The target is a DUF5776 domain-containing protein from Rummeliibacillus sp. TYF005, possibly just one domain of it: MNRRNAEKRLFDTPVKKSTSKDSPQVGTNTYYTTNPGKVKLLASCNLYTSVEFNDKTKSGLSYPKGTVFTVNGIKKSKNGVPRLIVSNGKFVLTANKEYVKKV

The starting binder is a nanobody, numbered sequentially along its chain: QVQLVESGGGLVQPGGSLRLSCVASGFTFSNSIMNWFRQAPGKEREFVAGVDFPTGKTYYADSVKGRFTVSRDDAKNTVYLQMNSLKPEDTGVYYCKREDLDGRPSLWGQGTQVTVSS

A model of the two together, with the target as the first chain:
Amino acid sequence: MNRRNAEKRLFDTPVKKSTSKDSPQVGTNTYYTTNPGKVKLLASCNLYTSVEFNDKTKSGLSYPKGTVFTVNGIKKSKNGVPRLIVSNGKFVLTANKEYVKKV
Amino acid sequence: QVQLVESGGGLVQPGGSLRLSCVASGFTFSNSIMNWFRQAPGKEREFVAGVDFPTGKTYYADSVKGRFTVSRDDAKNTVYLQMNSLKPEDTGVYYCKREDLDGRPSLWGQGTQVTVSS
């Protein structure tokens, strides 16, 4: 679950004791699980330096809808969420089919 | 275009109530944590309340527990903040923020002014 701990999501907005999530399950077929080759963004997306998506792993790069990436591989986060390896292995992109589309 | 639009703010007497709305356009909340923040004049923006959409769990700052309730209407693509027993210290601009769980950038609304004053 993709740094899916709600506590981590609320980290930059501390709330006592409950600042701290596992693991929403998304619906069937939500993610590419095998390398799609190339994807086009369906929405603006961040690139990350790790399969764990959080504020510390944001690369600072964000790309608009329509950008095409060549996918170098797939790896999973610690909670089993697939992620796309892009930019010759430098960065990580979401594999969520609502956000990216195989082309 | 993607955006969040807050509404429902206004002038209210101490002890009164307001209900704020945050309507999303161009996306759904399904992979989101939706938070309310507020900013009083001369202060930093502070967390008020939020909901983790995948799990349904809600969270509240200590200063608003028992007085504010966050809720959602998925069919209207809207998150609400019900504010009861309002105090002058609740005065500020209230913002809705989307934190995306799967790689979209954070998104802020424009804000809606809440003024609690006699």

All structures and binding effects described here are predicted by computation, and none has been measured.

What happens when the binder receives I33R in CDR1, with E99W and L101Y in CDR3? This design comes out ahead in the prediction and becomes the best design so far. The pose shifts, and the binder's Arg33 rests on the target's Phe11, where isoleucine had no steady partner. Its Glu99, formerly near the like charge of target Asp55, gives way to a tryptophan lying against target Pro14. Tyr101 only grazes the target, whereas leucine leaned on target Arg3. Relief of charge repulsion may help, but no single replacement can take the credit.

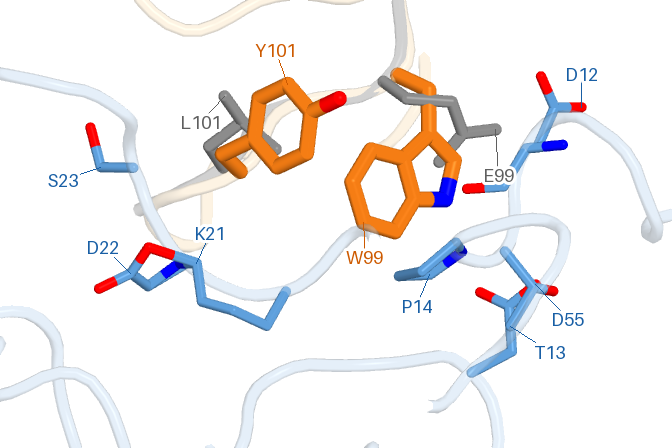
L101Y and E99W with target Asp12 to Pro14, Lys21 to Ser23 and Asp55, with old side chains in gray, new ones in orange and target residues in blue. The close-ups each come from a single predicted structure, whose polar contacts are dashed; only those that persist from model to model count as bonds in the text.

How does that design respond to N35P in CDR1, plus D100K and Y101F in CDR3? The modelled interaction gets weaker, so all three are dropped. The binder docks differently, with Pro35 against target Phe11, where asparagine only brushed target Asp12. Lys100 loses the aspartate's hydrogen bond and packing with target Tyr99, and Phe101 finds no lasting partner. Losing the hold on Tyr99 is one plausible cause.

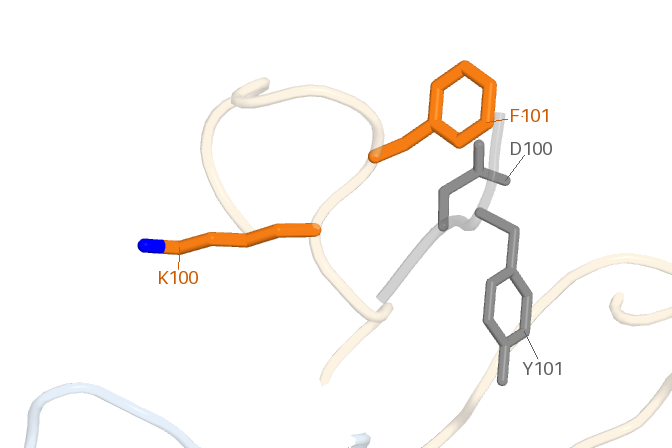
Y101F and D100K, with the old binder laid onto the new pose and no target residue close enough to draw.

What does R104S, in CDR3, do by itself? The design is predicted to bind far worse, and no reliable pose emerges. The binder's Arg104 both lies against target Tyr99 and hydrogen-bonds to it. Serine is probably too short to do either.

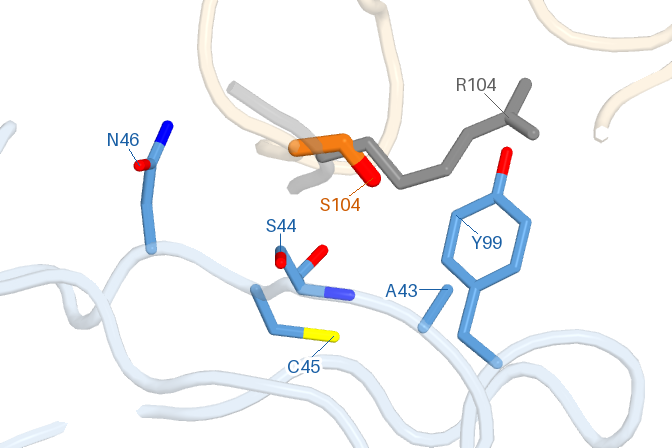
R104S laid onto the earlier pose, with target Ala43 to Asn46 and Tyr99.

Suppose CDR3 takes D100S, G103E and R104T together: what follows? The design falls far behind in the prediction, with no dependable placement on the target. The replacements remove two side chains that hold target Tyr99, along with a glycine whose backbone bonds to that of target Asn46. Any of these losses could contribute.

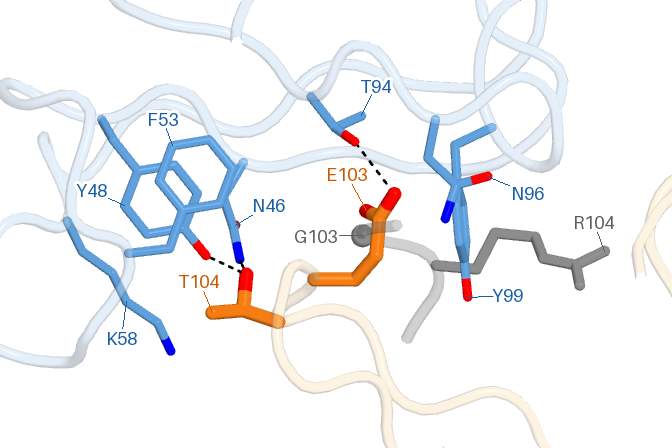
G103E and R104T with target Asn46, Tyr48, Phe53, Lys58, Thr94, Asn96 and Tyr99.

What about T28S in CDR1, combined with G50K and P54N in CDR2? The modelled interaction gets much weaker, and the pose becomes uncertain. The binder's Thr28 and Gly50 had no steady contacts, and its Pro54 only skimmed target Pro24 and Gln25, so the contacts do not explain this. Glycine and proline often govern local backbone shape, which may be disturbed here.

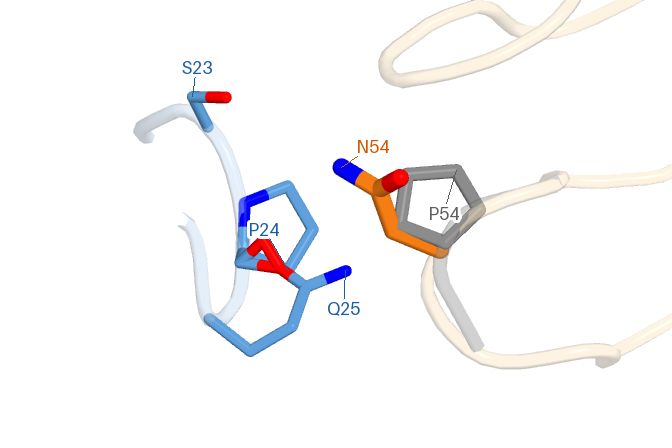
P54N laid onto the earlier pose, with target Ser23, Pro24 and Gln25.

How do R33L in CDR1 and K97Y and R104A in CDR3 fare together? Far worse binding is predicted. Before, the binder's Arg33 rested on target Phe11, its Lys97 formed a salt bridge with target Asp12, and its Arg104 held target Tyr99. In the new, different pose, none of the replacements makes a lasting contact. The loss of Arg104 may suffice, given R104S, but three positive charges disappear at once.

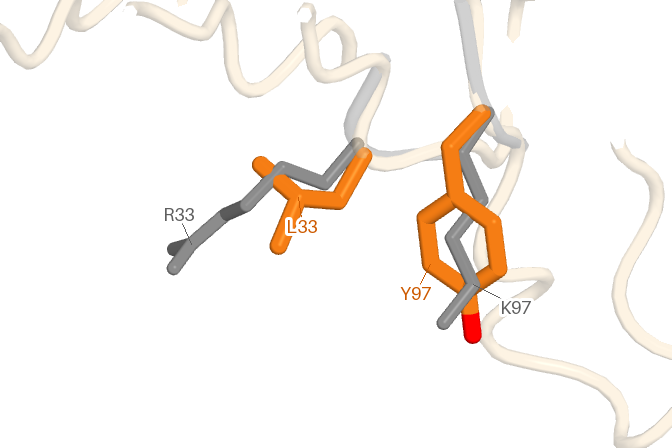
R33L and K97Y, with the old binder laid onto the new pose and no target residue close enough to draw.

What is the effect of D102E, which lengthens an acidic CDR3 side chain by one carbon? It leaves the design far behind in the prediction. Like aspartate, glutamate hydrogen-bonds to the target's Tyr31 and Asn96, nestles against its Tyr31 and Tyr99, and makes a backbone hydrogen bond to its Thr94. However, the salt bridge with target Arg83 is gone, and as the pose shifts, the binder's Asp100 lets go of target Tyr99. The site appears to select for length as well as charge.

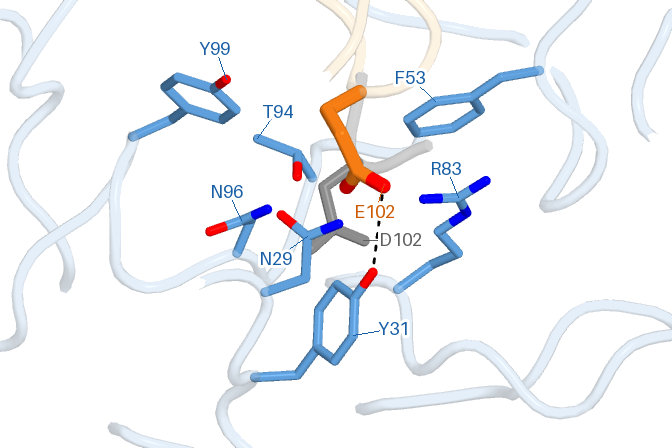
D102E with target Asn29, Tyr31, Phe53, Arg83, Thr94, Asn96 and Tyr99.

Where does N31G, in CDR1, leave the design? It is predicted to bind much worse, and the model cannot place it with confidence. The binder's Asn31 only lightly touched target Val26, Asn96, Glu98 and Tyr99, which hardly accounts for so large a loss. Glycine may loosen the loop while removing a useful polar group.

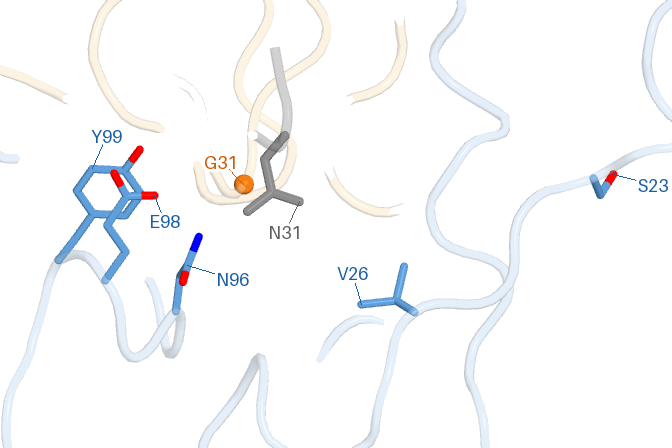
N31G with target Ser23, Val26, Asn96, Glu98 and Tyr99.

What comes of N35Y, at the end of CDR1? The modelled interaction weakens sharply, leaving no trustworthy pose. The binder's Asn35 merely brushed target Asp12, so lost contacts explain little. This position usually lies close to the base of CDR3, where a bulky ring might disturb the loop.

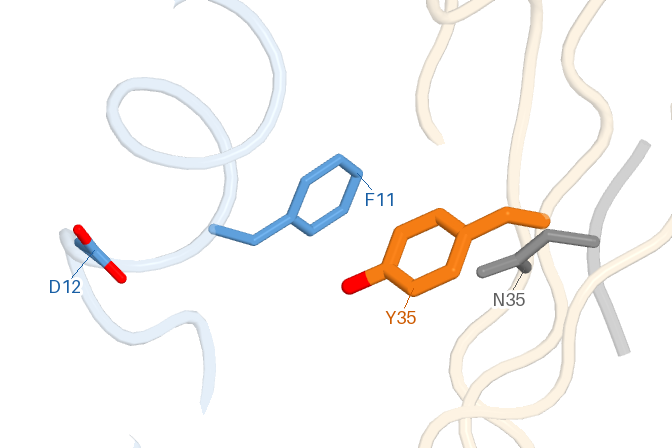
N35Y with target Phe11 and Asp12.

How does the design fare with D102W in CDR3? It comes out behind in the prediction. The binder adopts another pose, in which Trp102 has no steady partner. A large, neutral ring presumably cannot reproduce the aspartate's salt bridge with target Arg83 or its hydrogen bonds to target Tyr31 and Asn96.

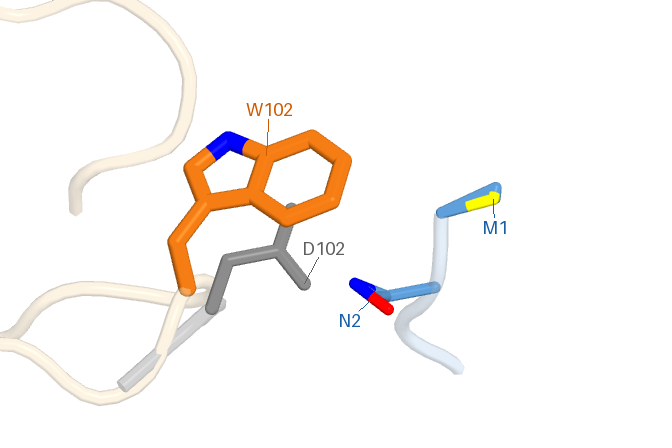
D102W, with the old binder laid onto the new pose, near target Met1 and Asn2.

What does P105T do, further along CDR3? The modelled interaction gets stronger, and this is now the best design so far. Proline simply lay against target Ser44 and Asn46. Threonine sits against target Ser44 and Cys45 and forms two hydrogen bonds with Ser44, one of them backbone to backbone. With a shift in pose, the binder's Arg104 also gains packing on target Ala43 and a backbone hydrogen bond to target Asn46. Unlike proline, threonine offers a backbone NH and a hydroxyl, which probably let the two loops pair more closely.

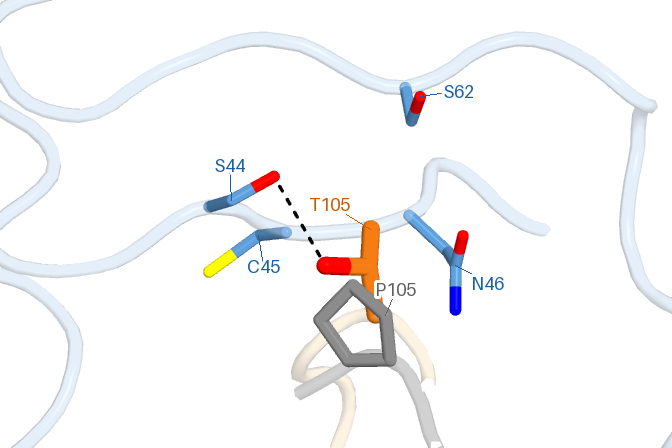
P105T with target Ser44, Cys45, Asn46 and Ser62.

With Thr105 in place, what does F53W in CDR2 do? Predicted binding is essentially unchanged, so the phenylalanine stays. The binder's Phe53 had no regular contact, and tryptophan, in a shifted pose, only grazes target Asp22 and Pro24. The larger ring seems to find little to engage.

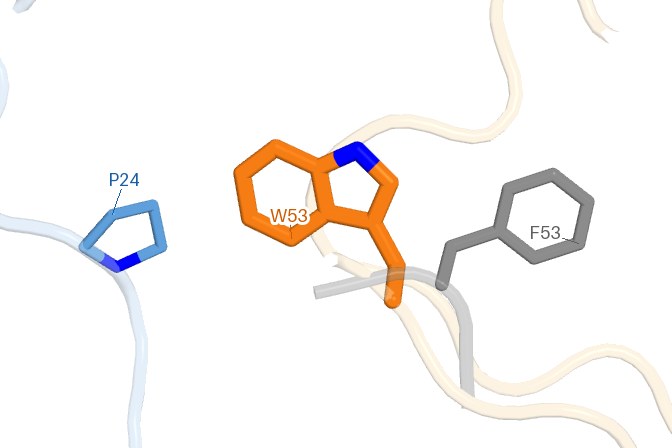
F53W, with the old binder laid onto the new pose, near target Pro24.

What follows from D102I in CDR3? The design is predicted to bind far worse. It docks differently, and Ile102 keeps none of the aspartate's contacts with target Tyr31, Arg83, Thr94, Asn96 and Tyr99. Together with the glutamate and tryptophan results, this suggests that the site needs a short, negatively charged side chain.

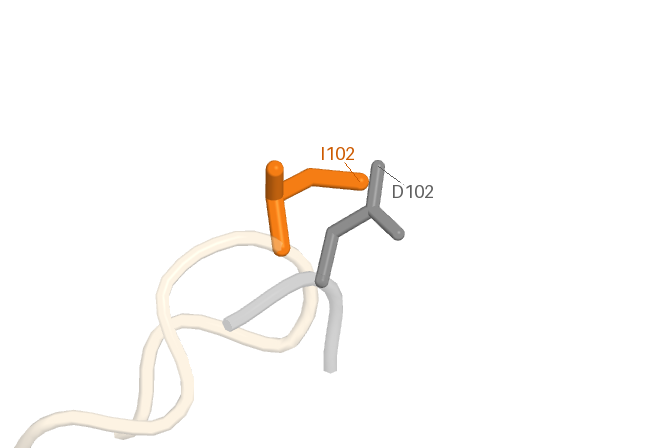
D102I, with the old binder laid onto the new pose and no target residue close enough to draw.

How does D100K, in CDR3, behave on its own? The modelled interaction becomes far weaker. The binder's Asp100 lay against target Tyr99 and hydrogen-bonded to it, whereas lysine makes no lasting contact and the pose changes. A long, positive side chain that cannot accept a hydrogen bond is probably a poor substitute. This replacement may also have contributed to the earlier loss alongside N35P and Y101F.

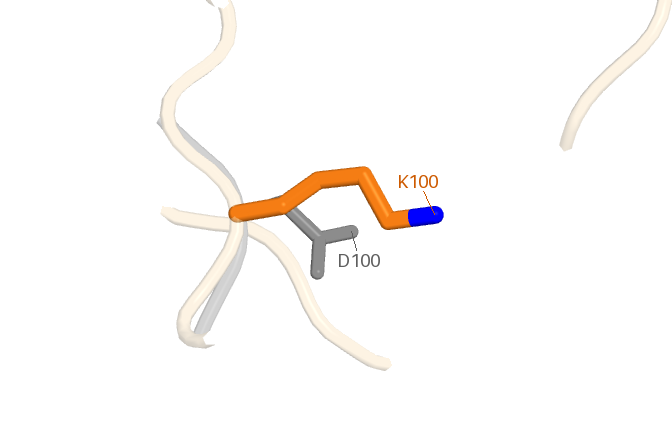
D100K, with the old binder laid onto the new pose and no target residue close enough to draw.

What happens with T105Q in CDR3? The design comes out well behind in the prediction, without a reliable pose. The binder's Thr105 fitted against target Ser44 and Cys45 and bonded twice to Ser44. Glutamine also has a backbone NH and a polar side chain, so those features alone seem insufficient. Compact size, which threonine shares with proline, probably matters too.

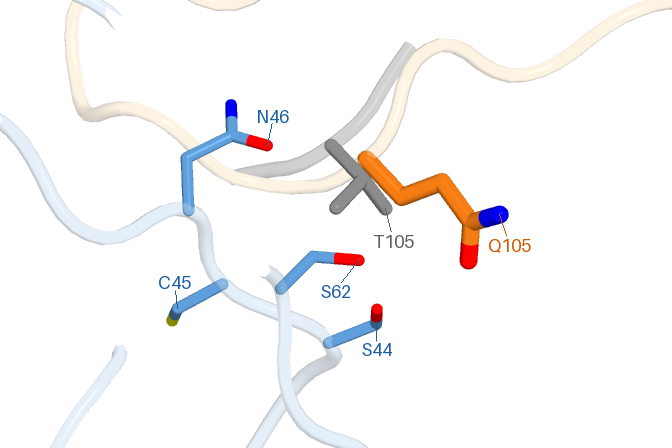
T105Q laid onto the earlier pose, with target Ser44, Cys45, Asn46 and Ser62.

What is the result of R33S in CDR1? Much worse binding is predicted, and the binder's placement becomes uncertain. In the best design so far, Arg33 hydrogen-bonds to the backbone of target Leu10 and leans on target Thr13. Serine probably lacks the reach for this. The result supports keeping arginine, although its partners vary from one design to another.

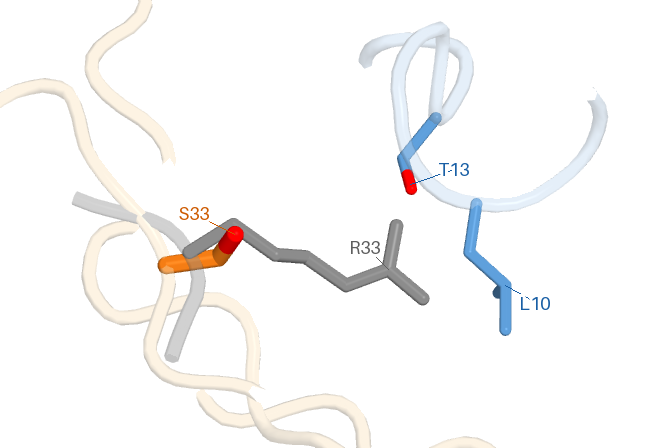
R33S laid onto the earlier pose, with target Leu10 and Thr13.

How does S106D, near the end of CDR3, affect the design? It is predicted to bind better and takes over as the best design so far. The binder's Ser106 only brushed target Lys58, whereas aspartate forms a salt bridge with it. The likely benefit is that a negative charge now meets a positive one that was already within reach.

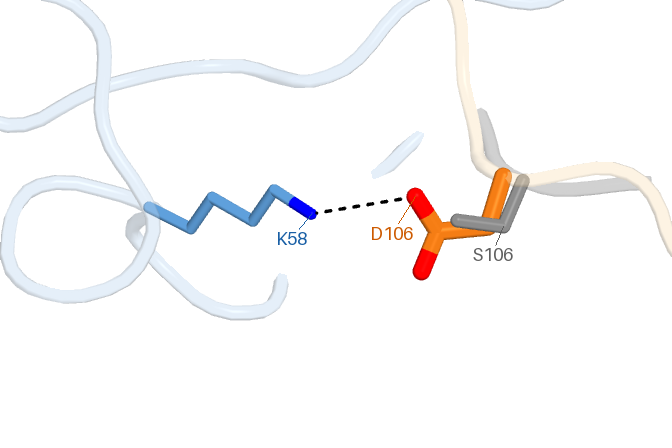
S106D with target Lys58.

With Asp106 carried forward, what does G103Q do in CDR3? The modelled interaction gets much weaker. Glycine paired its backbone with that of target Asn46. Glutamine still bonds to Asn46 and also lies against target Cys45 and Tyr99. As the pose shifts, the binder's Arg98 gains a salt bridge with target Glu98, and its Asp102 gains hydrogen bonds to target Tyr48 and Thr94. Yet the binder's Asn31 loses its hydrogen bonds to target Asn29 and Tyr99, and its Trp99 loses one to target Asp55. The contacts alone do not explain the size of the drop, but a side chain here may force the loop into a poorer fit.

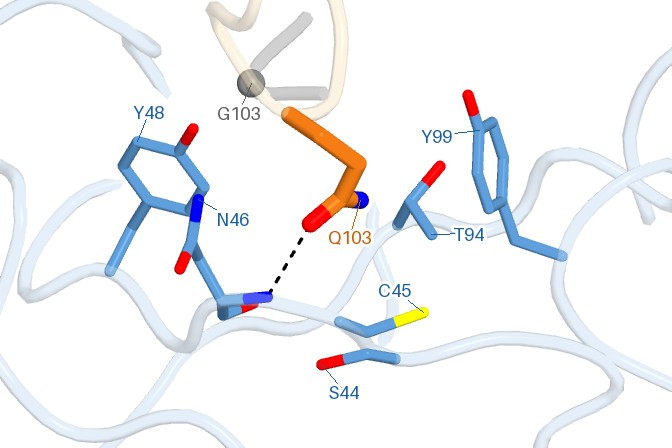
G103Q, with the old binder laid onto the new pose, and target Ser44 to Asn46, Tyr48, Thr94 and Tyr99.

The best design overall carries I33R, E99W, L101Y, P105T and S106D. It is predicted to bind far better than the starting nanobody, and its interface is modelled with confidence.

Its sequence is: QVQLVESGGGLVQPGGSLRLSCVASGFTFSNSRMNWFRQAPGKEREFVAGVDFPTGKTYYADSVKGRFTVSRDDAKNTVYLQMNSLKPEDTGVYYCKRWDYDGRTDLWGQGTQVTVSS

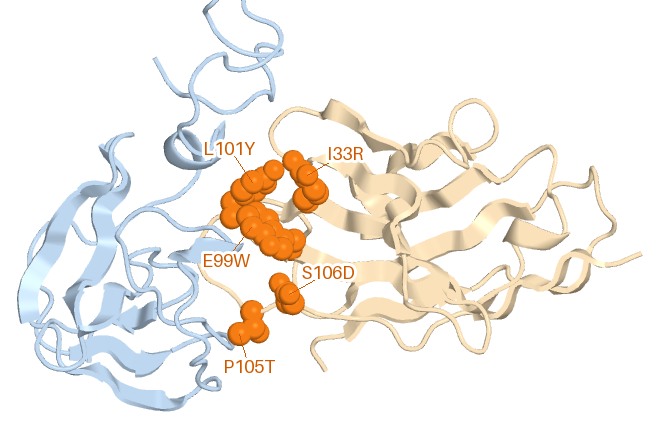
The whole final complex, with the target in pale blue, the binder in pale orange and side chains that differ from the start as orange spheres.

The predictions favor a binder that lays CDR3 across the target's loops. At the center, they favor the short, acidic Asp102, which reaches target Arg83 on a strand and bonds to target Tyr31, Thr94 and Asn96. The binder's Asp100 and Arg104 hold target Tyr99 through packing and hydrogen bonds. Its Gly103, Arg104 and Thr105 make backbone bonds to target Asn46 and Ser44, with no side chain preferred at 103 and a compact hydroxyl-bearing one at 105. On the flanks, the binder's Asp106 pairs with target Lys58, and its Trp99, never tested alone, packs and hydrogen-bonds with target Asp55 in a helix. In CDR1, the predictions favor keeping Asn31, which bonds to target Asn29 and Tyr99, and the long, basic Arg33, even though it is not among the final design's steady contacts.

The predictions disfavor longer or nonpolar side chains at binder position 102, a positive charge at 100, short side chains at 33 or 104, glycine at 31, and added bulk at 35, 103 or 105. They favor preserving the fit of CDR3 and adding polar partners where the target already offers one within reach.